Client: What is the starting design, and how does it sit?

Consultant: It is a nanobody against a NinX family phage protein from Pseudomonas. All structures and binding outcomes here are computed, not measured.

Target: MSELVNVETSSLEGRALDWAVAIVEGWTPDRPQDGQLKKNGIIVLAGHHKPDGTKRYSFSPSTSWICGGPLIDKYHFDFTFERLGLVYAYPCDEAGKQVIYIYNDDYRARYGDTHLIAMCRSLVHWKLGEVVTIPAALLEQTP

Starting nanobody: EVQLVESGGGVVQPGGSLRLSCVASRITVVFYPMAWYRQTPGNQRDWLATILVGGRTEYADSVKGRFTVSRDNAKNTVYLQMNSLRPEDTALYYCRDNLFDYWGQGTLVTVSS

This is the structural model for those sequences.
Amino acid sequence: MSELVNVETSSLEGRALDWAVAIVEGWTPDRPQDGQLKKNGIIVLAGHHKPDGTKRYSFSPSTSWICGGPLIDKYHFDFTFERLGLVYAYPCDEAGKQVIYIYNDDYRARYGDTHLIAMCRSLVHWKLGEVVTIPAALLEQTP
Amino acid sequence: EVQLVESGGGVVQPGGSLRLSCVASRITVVFYPMAWYRQTPGNQRDWLATILVGGRTEYADSVKGRFTVSRDNAKNTVYLQMNSLRPEDTALYYCRDNLFDYWGQGTLVTVSS
Repeated sequence: MSELVNVETSSLEGRALDWAVAIVEGWTPDRPQDGQLKKNGIIVLAGHHKPDGTKRYSFSPSTSWICGGPLIDKYHFDFTFERLGLVYAYPCDEAGKQVIYIYNDDYRARYGDTHLIAMCRSLVHWKLGEVVTIPAALLEQTP
Repeated sequence: EVQLVESGGGVVQPGGSLRLSCVASRITVVFYPMAWYRQTPGNQRDWLATILVGGRTEYADSVKGRFTVSRDNAKNTVYLQMNSLRPEDTALYYCRDNLFDYWGQGTLVTVSS
């Protein structure tokens, strides 16, 4: 079994952030050391991956609008563009009111360099909290 | 299929203590926030306590200071330590996966003299 580490949600990026979003979206760990998750017989790899002849699909909501855009609609995200490289995001209910939850005091977790990063961090913050557990391998650069 | 199985309920006198357990299968609790609820007949389930992945806990005012939620990730188990029990704590107690809304079947706690 791979090594697991706790990471502040406000620091998540790349494959680690995509992994956390996959957990939120109902994907279950399959091969955590590889960033691999499964749902209903479908296999995904957290992050952006070039096709390699296997049936393992990329799940990269923090960098791909195809993956991340549907989450904006699903959770009714609203945004404030503060400036280039700093976006604030928060989810809303069906009436357009900001969702309130018990650990809503860590505003750092709602910011990202891009709309997708901010949205993904804010979603993870809402659903999983200020700290998440991530396979350590997903924090490492791959050659 | 995710399963949550509560245990540790029983009959206890006022002022007594119980520890409830919630053993999870096919879900790894280390990745998910978990919660305890209770329900009396004819009423909705009341939230009692939540434990987040990083260990932060939150409690309903009605149980703050008397109940403690904890988890043992190696055993894939969440606990609710209940102290200074009162007759109004009599209820069916459920653990819940806060993310996917999976519920256990409940364990009954009866506080009576």

Numbering is sequential along each chain. In CDR1, binder F31 nestles among target L4, W19, P29 and T133. CDR2 meets target Y103 and the stretch from E130 to T133, while CDR3 lies against target I23, V24, G26 and K127. Each step is compared with the template, the best design so far.

Client: Binder Y32 rests on target I23. What about Y to K at position 32?

Consultant: Predicted binding is weaker, so the template stays. No reliable pose emerges, but an aromatic ring plausibly suits the greasy I23 better than a charged side chain.

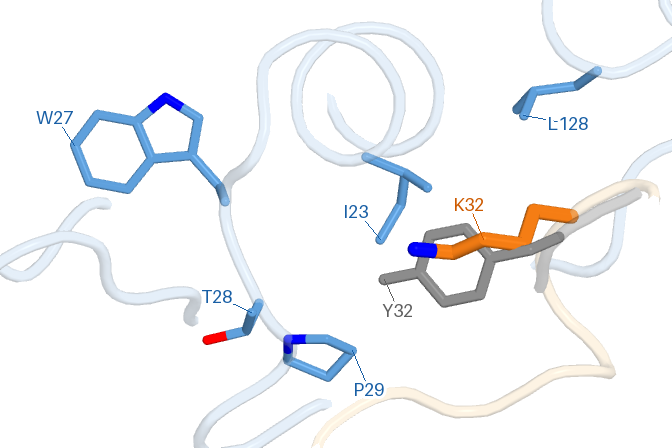
Y to K at position 32 near target I23 and W27, with the old side chain gray, the new one orange and target residues blue. In every panel, a dashed line is a polar contact in that particular model; the text counts only contacts that most of the models share.

Client: And G to P at position 54, where the glycine just grazes target V131?

Consultant: That ranks far worse, with no dependable pose. Proline restricts the backbone and lacks an amide hydrogen, and this turn may tolerate neither change.

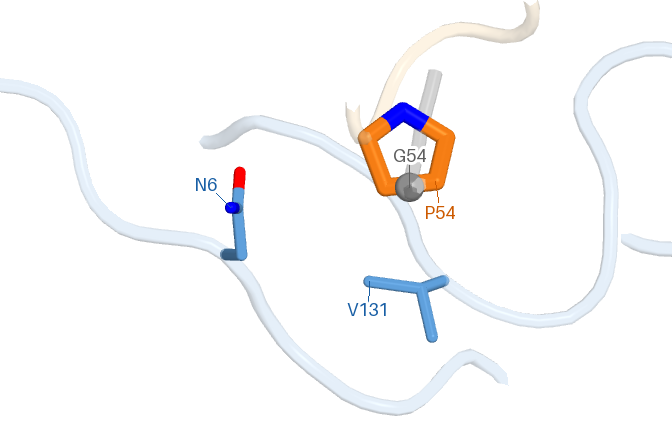
G to P at position 54 near target N6 and V131.

Client: Binder V53 contacts target V132 and T133. What does V to P at position 53 do?

Consultant: Predicted binding is much stronger, making this the template. P53 lies against target L128 and forms a backbone hydrogen bond to T133, while binder V30 loses its own. Binder G54 gains a backbone hydrogen bond with target V131, and binder P33 reaches target Y103. Proline probably shapes the loop to fit that strand.

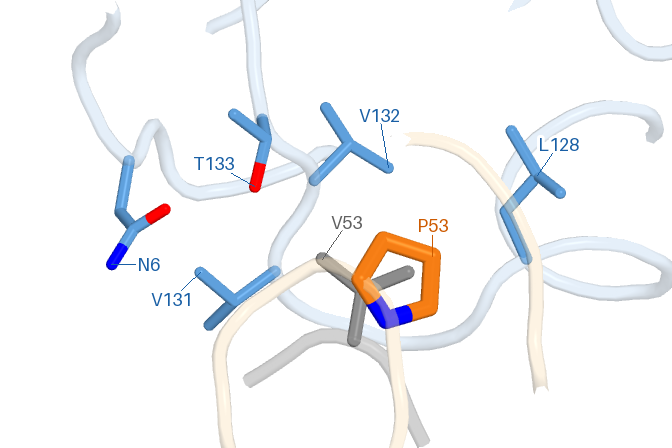
V to P at position 53 beside target L128, V131, V132 and T133.

Client: Binder E58 now only brushes target Y103 and N104. How about E to M at position 58?

Consultant: Predicted binding is essentially unchanged, and the template stands. Methionine settles against Y103, but that contact apparently adds little.

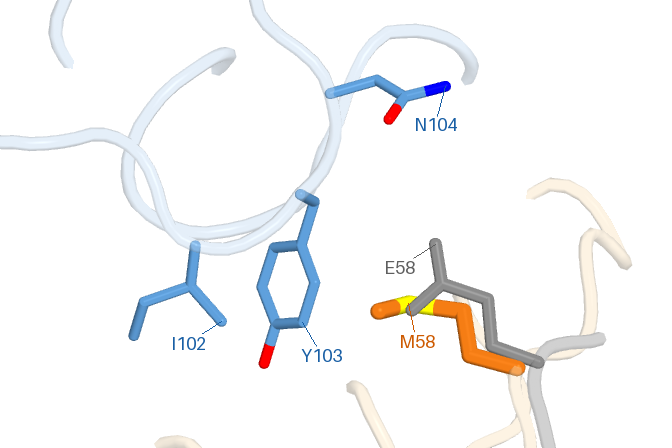
E to M at position 58 near target I102, Y103 and N104.

Client: Next is F to L at position 31. The ring now touches target L4, W19, I23, P29, T133 and P135.

Consultant: Predicted binding is reduced, so F31 stays. Leucine keeps only P29 and T133. Although also hydrophobic, it seems too small to fill this pocket.

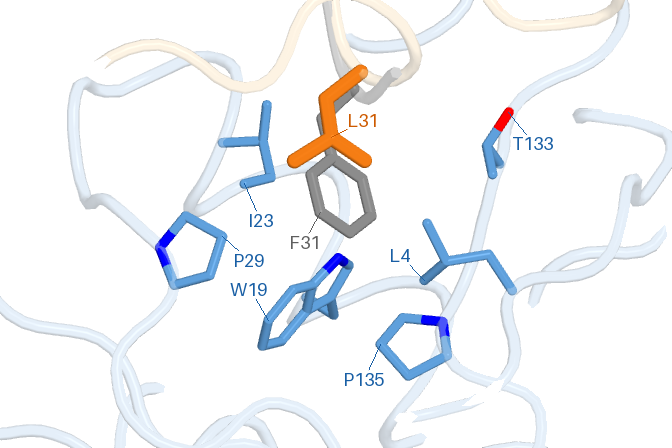
F to L at position 31 among target L4, W19, P29 and T133.

Client: What about F to I at position 31, in that pocket, with P to Q at position 53, where proline meets target L128 and T133?

Consultant: The pair ranks far worse and has no trustworthy pose. Isoleucine may underfill the pocket, and glutamine may be too polar beside L128, but their effects cannot be separated.

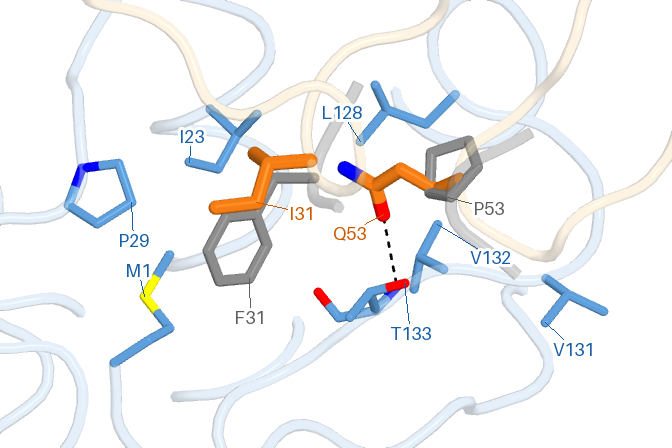
F to I at position 31 and P to Q at position 53, with target I23, P29, L128 and T133.

Client: Suppose F to L at position 31, in the pocket, accompanies L to W at position 99, where leucine touches target I23 and K127?

Consultant: This is expected to be a much weaker binder, and its placement is uncertain. L31 was unfavorable alone; the larger drop suggests that tryptophan also crowds the target helices.

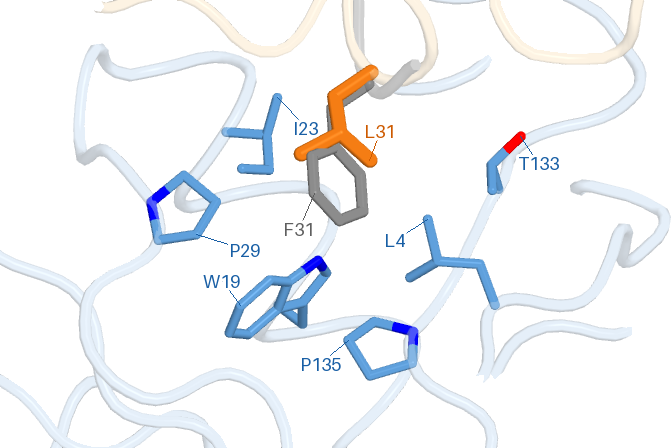
F to L at position 31 near target W19, I23 and P29.

Client: Take F to W at position 31, again in the pocket, with R to Y at position 56. The arginine touches target N104 and forms a salt bridge with E130.

Consultant: Predicted binding is far weaker. Tryptophan keeps the pocket contacts and adds target P32. Tyrosine meets target Y103 but gives up the salt bridge, and binder P33 slips off Y103. The lost charge pair may matter, though the larger ring could also shift the fit.

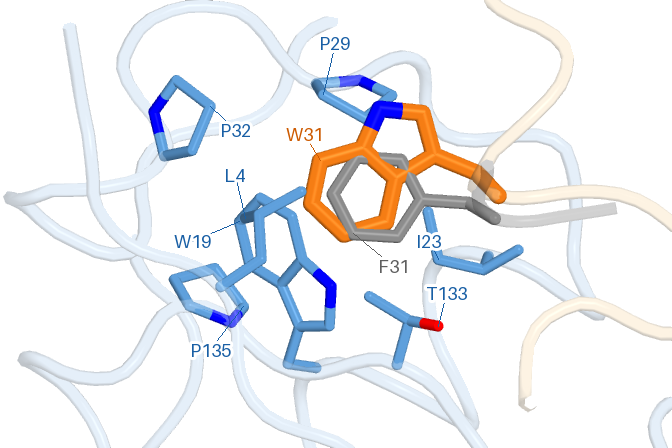
F to W at position 31 among target L4, W19, P29 and P32.

Client: How about E to Q at position 58, at the fringe of target Y103 and N104, with F to L at position 100, where the ring lies on target V24 and G26?

Consultant: Predicted binding is improved, and both swaps enter the template. Q58 rests on Y103 and hydrogen-bonds to its backbone. L100 only skims the target, while binder L99 picks up V24. The hydrogen bond, which methionine could not offer, may help, but neither swap is isolated.

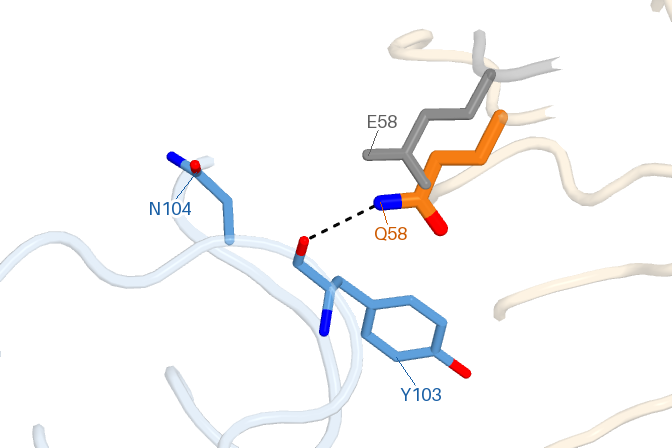
E to Q at position 58 beside target Y103 and N104.

Client: Now Y to K at position 32, against target I23, with Q to N at position 58, where glutamine bonds to target Y103?

Consultant: Together they are predicted to diminish binding sharply. Lysine still touches I23, and asparagine Y103, but the hydrogen bond disappears, as does binder P33's contact with Y103. K32 was already unfavorable, and asparagine may be too short.

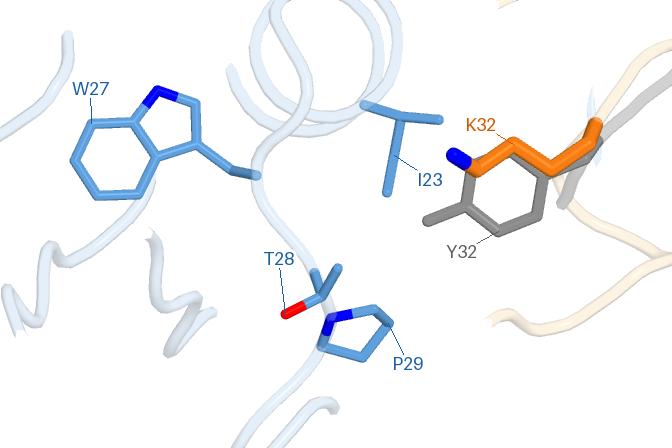
Y to K at position 32 near target I23 and P29.

Client: What of T to F at position 28, which has no steady target contact, with P to L at position 53, beside target L128 and T133?

Consultant: This ranks better and becomes the template. F28 meets target M1, and L53 covers target L128 and V132. The backbone bonds from binder positions 53 and 54 go, but binder T50 touches target Y103 and binder N98 hydrogen-bonds to it. Added hydrophobic contact may compensate, though neither swap can be credited alone.

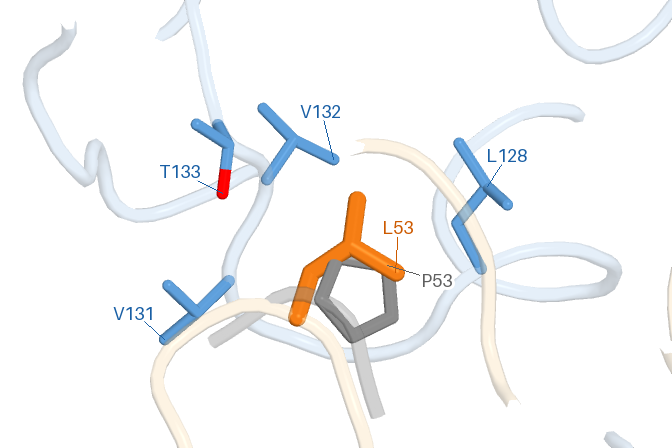
P to L at position 53 beside target L128 and V132.

Client: Consider F to Q at position 31, in the pocket by target W19, with R to Y at position 56, the partner of target E130.

Consultant: Predicted binding is greatly reduced, and no convincing pose remains. Removing both a pocket-filling ring and a charge pair probably costs too much.

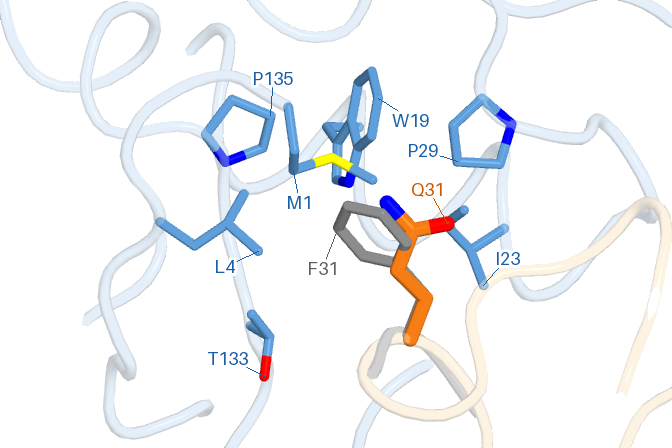
F to Q at position 31, laid onto the earlier design's pose, near target L4, W19 and P29.

Client: Binder V30 now touches target L4 and T133, with a backbone hydrogen bond to T133. What about V to N at position 30?

Consultant: Expect a much weaker binder. The hydrogen bond survives, but the side-chain packing is lost, and binder T50 leaves target Y103. This spot seems to need nonpolar contact too.

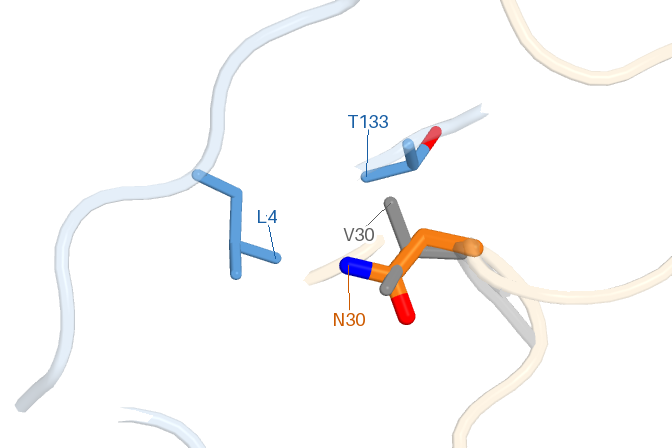
V to N at position 30 beside target L4 and T133.

Client: And L to F at position 52, against target Y103, with R to S at position 56, opposite target E130?

Consultant: That ranks far worse. F52 still touches Y103, but binder P33, T50 and N98 all lose it, and serine makes no lasting contact. The ring may displace its neighbors, the missing salt bridge may hurt, or both.

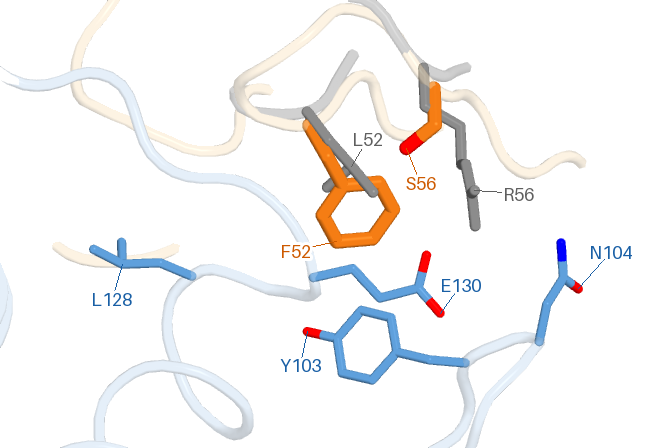
L to F at position 52 and R to S at position 56, near target Y103 and E130.

Client: What about F to L at position 31, in the pocket, with P to N at position 33, where proline touches target Y103 and L128?

Consultant: Predicted binding is much weaker, without a credible pose. Beyond the smaller pocket residue, asparagine may loosen the loop and pack poorly against L128.

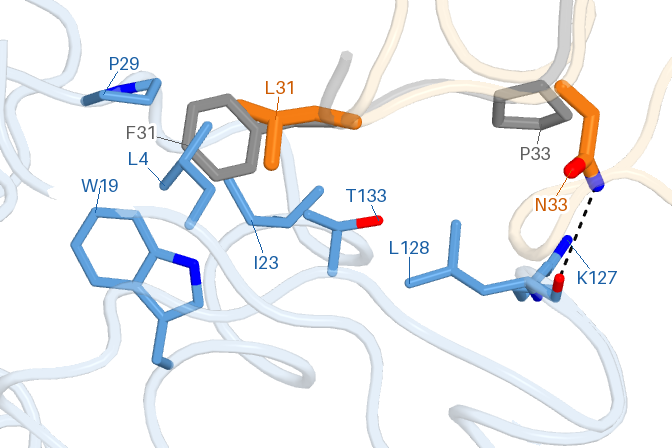
F to L at position 31 and P to N at position 33, with target W19, P29 and L128.

Client: Then L to F at position 53, on target L128 and V132, with G to Y at position 54, which grazes target N6, V131 and T133?

Consultant: These are predicted to diminish binding greatly. The pose is unresolved, so it is only a guess that two rings overcrowd the turn.

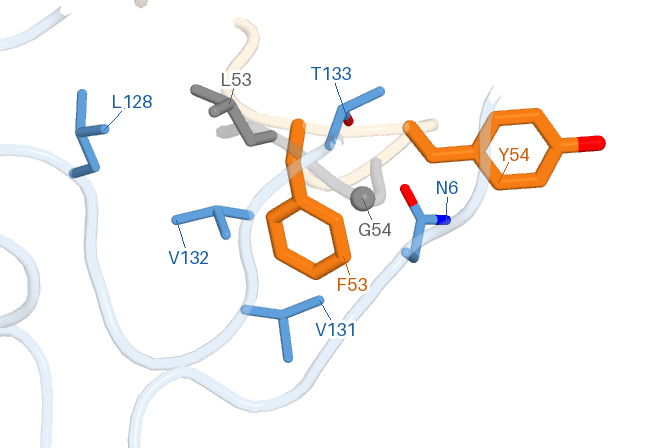
L to F at position 53 and G to Y at position 54, near target N6, L128, V131 and V132.

Client: Which design comes out best overall?

Consultant: The template carrying F28, L53, Q58 and L100. It ranks far better than the start, and its interface is confidently predicted.

Final nanobody: EVQLVESGGGVVQPGGSLRLSCVASRIFVVFYPMAWYRQTPGNQRDWLATILLGGRTQYADSVKGRFTVSRDNAKNTVYLQMNSLRPEDTALYYCRDNLLDYWGQGTLVTVSS

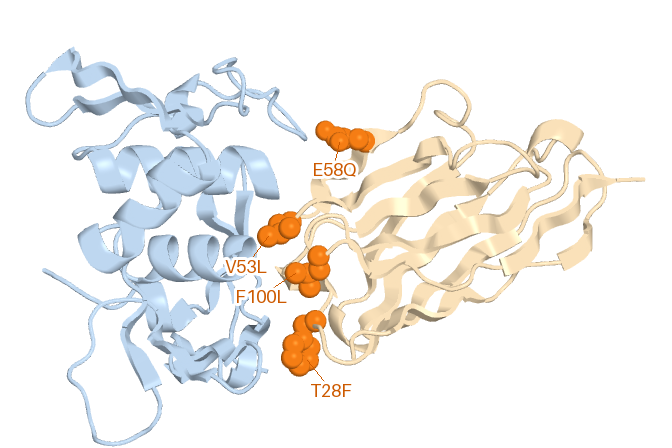
The final complex, with the target pale blue, the binder pale orange and side chains that differ from the start as orange spheres.

Client: So what does this target want from a binder?

Consultant: The predictions favor phenylalanine at binder position 31, filling the pocket of target L4, W19, P29, T133 and P135, flanked by nonpolar V30 and aromatic Y32. They favor proline or leucine at 53 against target L128, with glycine beside it at 54.

On evidence from paired swaps, they also favor binder R56 opposite target E130, L99 against target I23 and V24, and P33, L52 and Q58 around target Y103, with the glutamine bonding to its backbone. Binder F28 and L100 accompany gains, but their own contributions are unknown.

The predictions argue against a smaller side chain at 31, asparagine at 30, lysine at 32 and proline at 54. More tentatively, they discourage losing the charge at 56 or adding bulky rings at 52, 53, 54 and 99.